The target is a DUF4879 domain-containing protein from Clostridia.

Target sequence: MTVGSVSFAAPAAPLTDVMVYAVGSEQYGQYEYLDYDQIRTVEDHGGDPFYIVTADYGYSRQSSRIAKLNGIKLDYIGTEDIDTNGDSIVDVFLHYWDASGQTGGEFTYQATSENAPWNTYSDSIIIR

Starting minibinder: QKFFKYIRKYGDGSVYLLEAGNYKIVFIVVDGDLYVIAIFSSKISEEEILKLIPLHVHRFFKRRRRQQ

Every structure and binding outcome here is computed, and none has been measured.

Problem: The parent sequence, meaning the best design so far, is initially the starting binder. How does the substitution H58→L in its helix affect the bound state?

Solution: It is predicted to destabilise it. Neither design has a reliable placement on the target, so contacts cannot explain why.

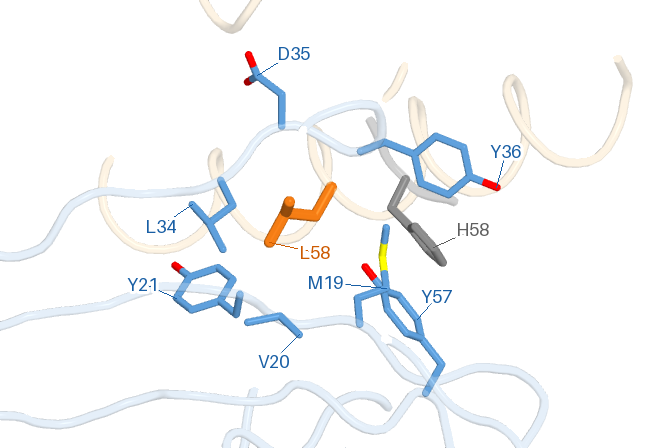
H58→L near target M19, Y36 and Y57, with the old side chain gray, the new one orange and target residues blue. Here and below, any dashes link polar atoms that lie close in one sampled model; only those that persist from model to model count as bonds in the text.

Problem: Does L55→M, also in the helix, bind more tightly than the parent sequence?

Solution: No, predicted binding is weaker. Methionine is longer and more flexible, but with both poses uncertain the cause remains unknown.

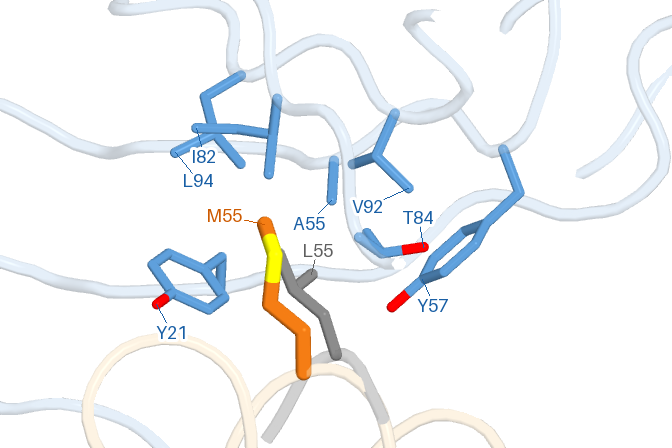
L55→M among target Y21, V92 and L94.

Problem: How should G11→R/H58→I, in a loop and the helix, rank against the parent sequence?

Solution: Below it in predicted binding. There is still no dependable interface to interpret.

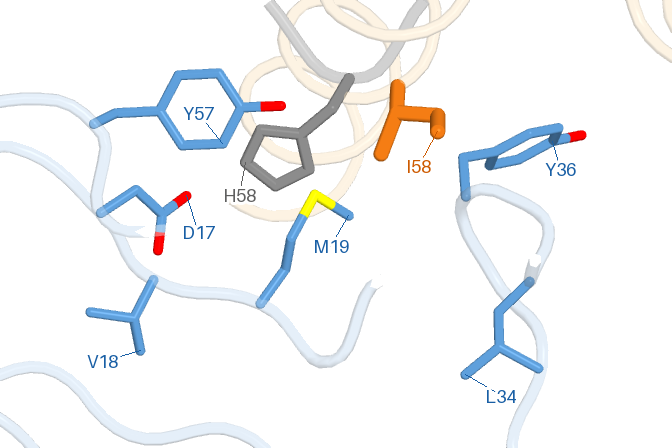
H58→I near target D17, M19 and Y36.

Problem: Is the helix substitution K51→R predicted to be an improvement?

Solution: Yes, a large one, and it is carried forward. A credible pose appears, in which binder R51 forms a salt bridge with target E80, rests against target Y33 and hydrogen-bonds through its backbone to target Y21. Since the charge is unchanged, arginine's longer reach and flat guanidinium group probably suit this acidic, aromatic patch.

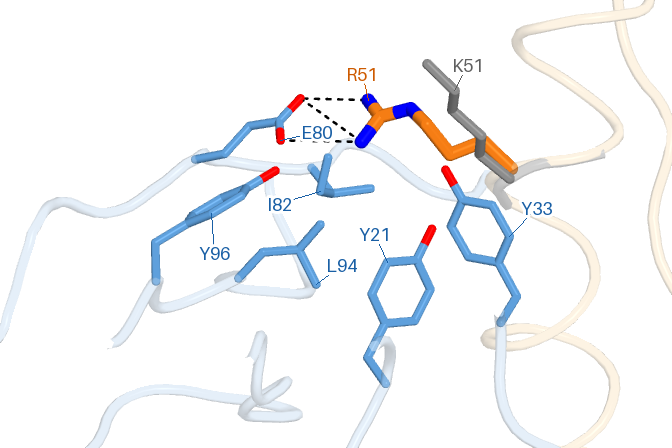
K51→R beside target Y21, Y33 and E80.

Problem: What would you expect H56→N/R66→A, both in the helix, to do to binding?

Solution: The prediction is stronger binding, and both join the parent sequence. Like histidine, binder N56 touches target T84 and hydrogen-bonds to its backbone, while position 66 has no lasting contact either way. Elsewhere, binder F40, L52 and L55 gain packing against target T84, I82 and L94 respectively, and binder G11 loses a backbone hydrogen bond to target D35. A snugger fit may explain the gain, but neither substitution can be credited alone.

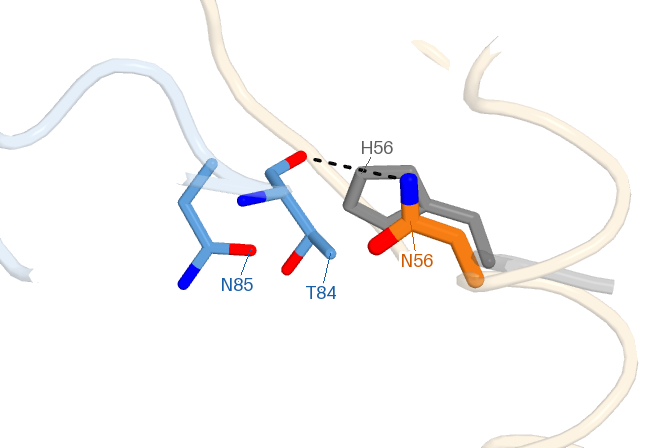
H56→N beside target T84 and N85.

Problem: How would you characterise the impact of the reversal R51→K on the bound state?

Solution: The modelled complex is destabilised. Lysine keeps the contacts with target Y21 and Y33 but loses the E80 salt bridge, suggesting that arginine's geometry matters. Nearby packing against target I82 and L94 also goes, although binder A38 and I39 gain contacts with target N85.

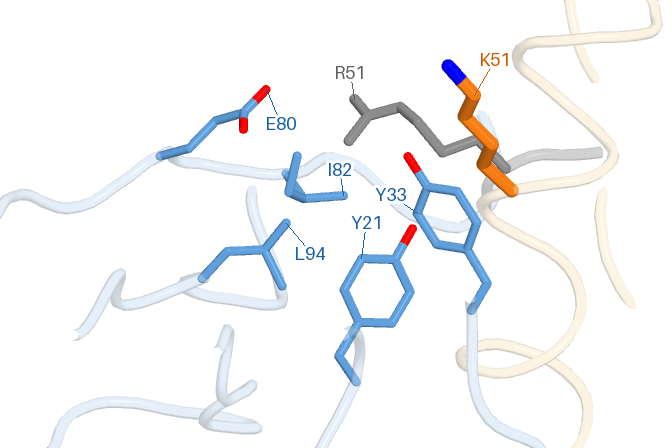
R51→K beside target Y33 and E80.

Problem: Does F40→L/R51→H/L52→I, spanning the fourth strand and the helix, bind more tightly?

Solution: No, computed binding is far weaker. Leucine only grazes the target's T84, N85 and G86 loop, where phenylalanine packs. Histidine lacks the bridge to target E80, and position 52 shifts from target I82 to T84. A new salt bridge between binder R65 and target D37 apparently cannot compensate.

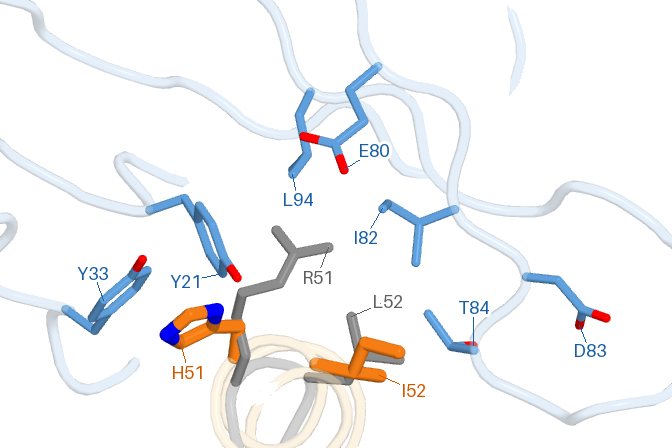
R51→H/L52→I near target E80, I82 and T84.

Problem: Where does R8→L/F40→L/L52→Y rank against the parent sequence?

Solution: Far below it in the prediction, with no trustworthy pose. The step replaces the first-strand arginine that pairs with target D35, the ring against the target's T84 loop and the leucine against target I82. Any of these could contribute.

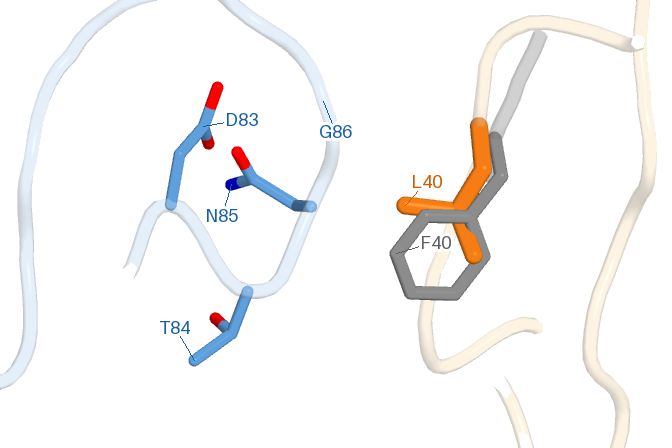
F40→L beside target T84, N85 and G86.

Problem: Is R8→Q/I39→L/R51→Y an improvement?

Solution: No, it is a large predicted setback, and the binder's placement becomes uncertain. Strand residue I39 of the binder only brushes target N85 and G86, so removing the arginines that pair with target D35 and E80 seems the likelier cause.

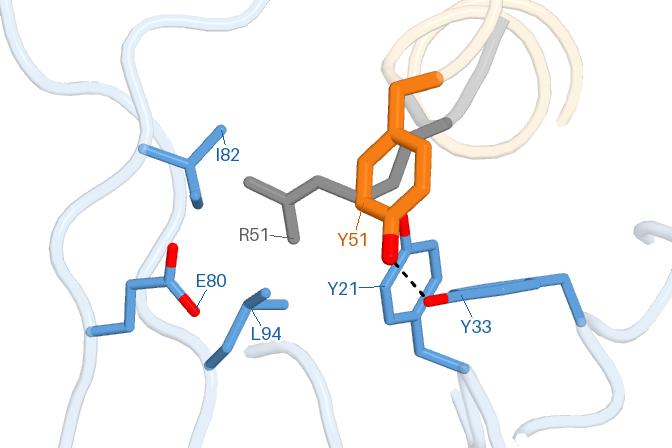
R51→Y near target Y21, Y33 and E80.

Problem: What should R51→I/L55→I do to binding strength, if anything?

Solution: It is expected to weaken it greatly, leaving no reliable pose. In the parent sequence, L55 nestles among target Y21, T84, V92 and L94, with its backbone hydrogen-bonded to target Y57. Isoleucine branches nearer the backbone and may fit poorly there, while at 51 it cannot pair with target E80.

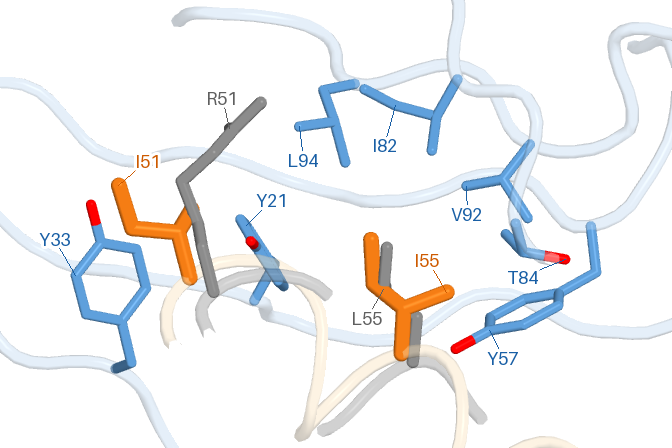
R51→I/L55→I among target Y21, Y33, V92 and L94.

Problem: How does L55→F affect the bound state?

Solution: It strongly destabilises the modelled complex. The ring reaches the same pocket, also packing against target Y57 and I82, but the backbone hydrogen bond to Y57 disappears. Binder R51 loses its contacts with target Y21 and Y33, and binder L52 moves from target I82 to T84. The extra bulk probably displaces the helix.

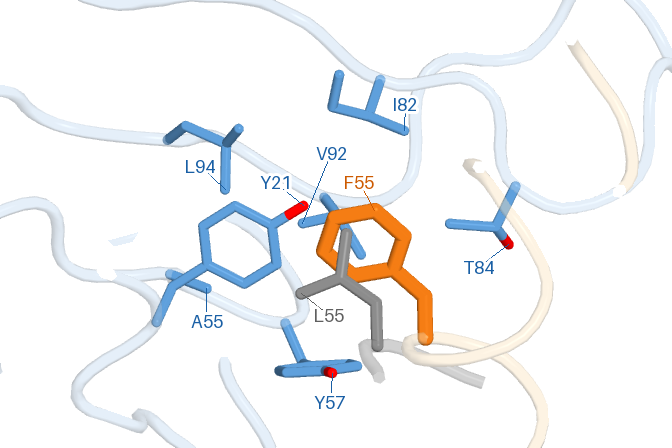
L55→F among target Y21, Y57, I82 and L94.

Problem: Does Y10→R/F40→Y/R59→Y bind more tightly than the parent sequence?

Solution: No, predicted binding is weaker. On the binder's strands, R10 adds a salt bridge to target D35 and Y40 a hydrogen bond to the backbone of target T84. In the helix, Y59 still touches target Y57 but lacks arginine's hydrogen bond to target T84 and salt bridge to target D91. Those losses, plus binder L52 leaving target I82, may outweigh the gains.

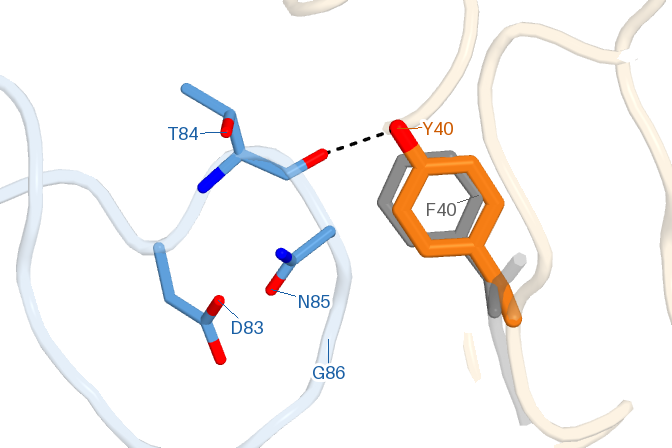
F40→Y beside target T84, N85 and G86.

Problem: How should the helix variant L55→S/F61→Y/K62→R be ranked?

Solution: Far below the parent sequence in predicted binding, without a convincing pose. Small, polar serine probably underfills the leucine's largely hydrophobic pocket. However, the step also alters the binder's partners for target Y36 and D17, at 61 and 62 respectively, so the cause is not isolated.

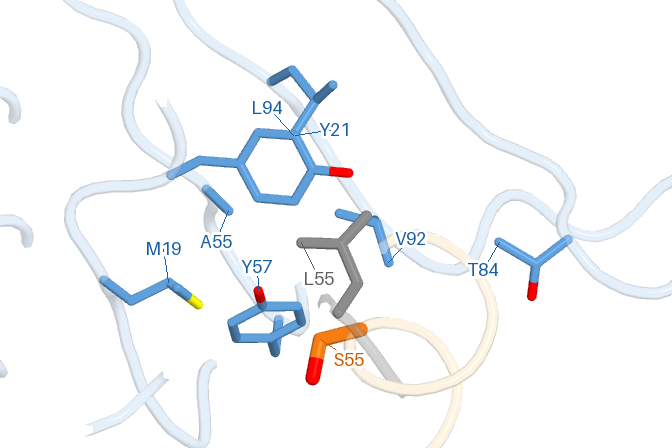
L55→S among target Y21, V92 and L94.

Problem: Is Y10→N/N56→H predicted to be an improvement?

Solution: No, it is roughly equal, and the parent sequence stays. Binder N10 adds a hydrogen bond to target D35, and H56 retains the contacts with target T84. Gains at target Y36 and D37 may balance packing lost elsewhere at target Y33, I82 and T84.

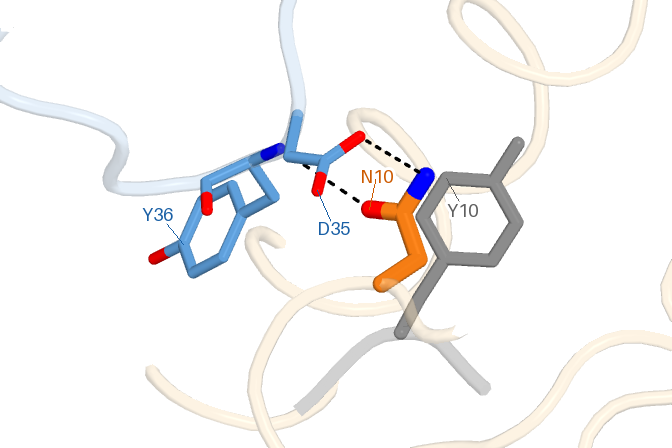
Y10→N beside target D35 and Y36.

Problem: What would you expect R8→E/N56→D to do to binding?

Solution: The prediction is much weaker binding. The salt bridge to target D35 vanishes, as does binder Y10's packing against it. Binder D56 still hydrogen-bonds to target T84, but no longer to its backbone. This acidic surface probably repels the added negative charges.

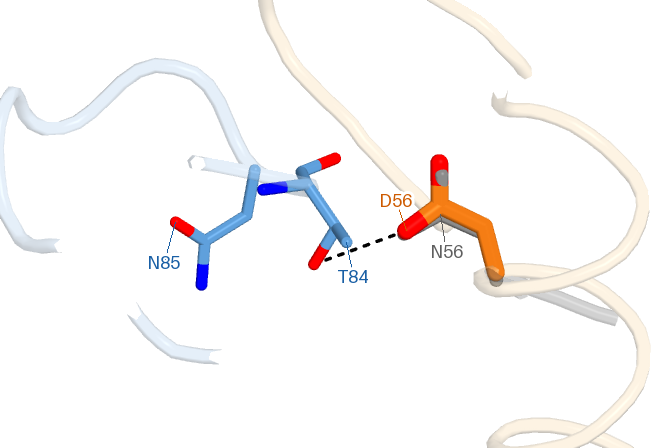
N56→D beside target T84 and N85.

Problem: What is the impact of R8→Y/F61→Y on the bound state?

Solution: It is predicted to be destabilised, despite new contacts with target N85 and T16. Either ring at 61 lies against target Y36, so the likelier cost is at 8, where a hydrogen bond replaces the salt bridge to target D35.

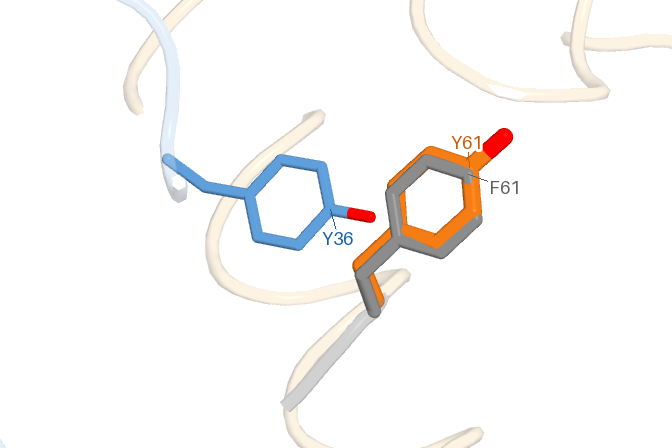
F61→Y beside target Y36.

Problem: Does F40→Y/F61→M/R65→K bind more tightly than the parent sequence?

Solution: Yes, predicted binding is tighter, and all three are kept. Binder Y40 preserves the loop packing and adds a hydrogen bond to the backbone of target T84. Methionine maintains contact with target Y36, position 65 gives up a glancing touch there, and binder K62 loses packing against target D17. The new hydrogen bond is a plausible contributor, but F40→Y also appears in an earlier unfavorable step and is never tested alone.

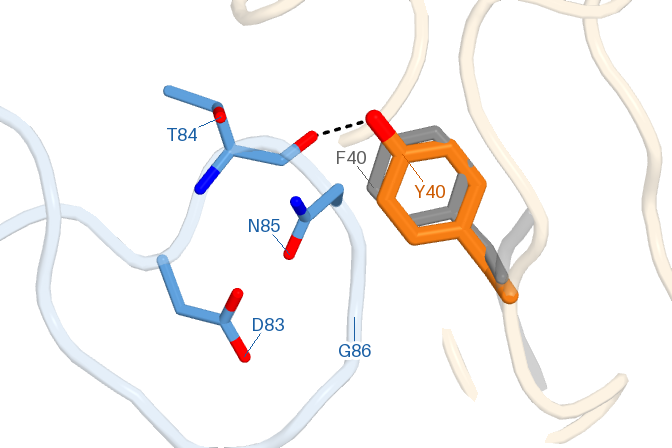
F40→Y with target D83, T84, N85 and G86.

Problem: Where does R8→F/L55→V rank against the parent sequence?

Solution: Far below it in predicted binding, with its placement unresolved. Phenylalanine cannot form a salt bridge with target D35, and valine may be too short for the pocket around target V92 and L94. Their effects cannot be separated.

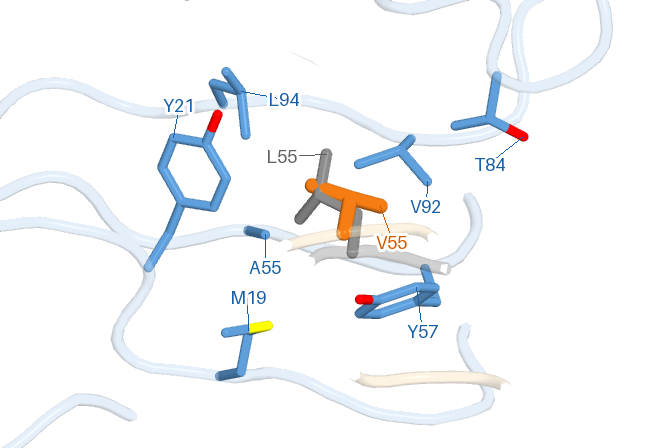
L55→V among target Y21, V92 and L94.

The best design overall carries F40→Y/K51→R/H56→N/F61→M/R65→K/R66→A and is predicted to bind far better than the start.

Final sequence: QKFFKYIRKYGDGSVYLLEAGNYKIVFIVVDGDLYVIAIYSSKISEEEILRLIPLNVHRFMKRRKAQQ

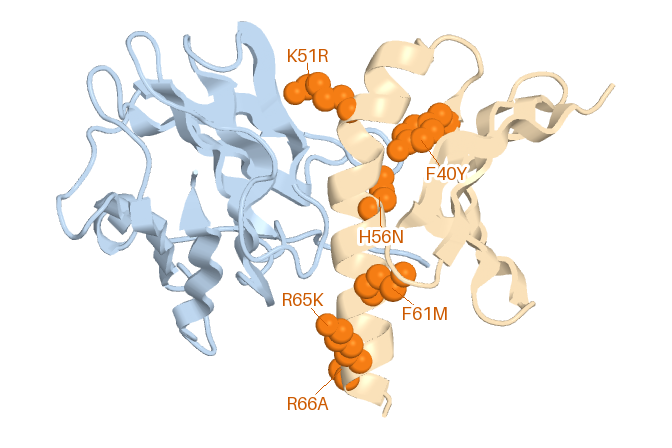
The final complex, with the target pale blue, the binder pale orange and side chains that differ from the start as orange spheres.

The predictions favor a helix that combines a closely fitted hydrophobic anchor with positive partners for the target's acids. The clearest preferences, each supported by single substitutions, are arginine at binder position 51, facing target E80 and Y33, and leucine at 55, among target Y21, T84, V92 and L94. Combined steps also suggest keeping arginine at 8 and 59 for target D35 and D91, an aromatic ring at 40 against the target's T84 loop, and a neutral hydrogen-bonding side chain at 56.

In the final model, binder H58 and K62 engage target D17, binder P54 rests on target Y21, and binder Y10, V57, H58 and M61 gather around target Y36, though these contacts alone do not show that each residue is required. The predictions argue against changing the size or branching at 55, removing the salt-bridging arginines, or bringing acidic side chains to this already acidic face.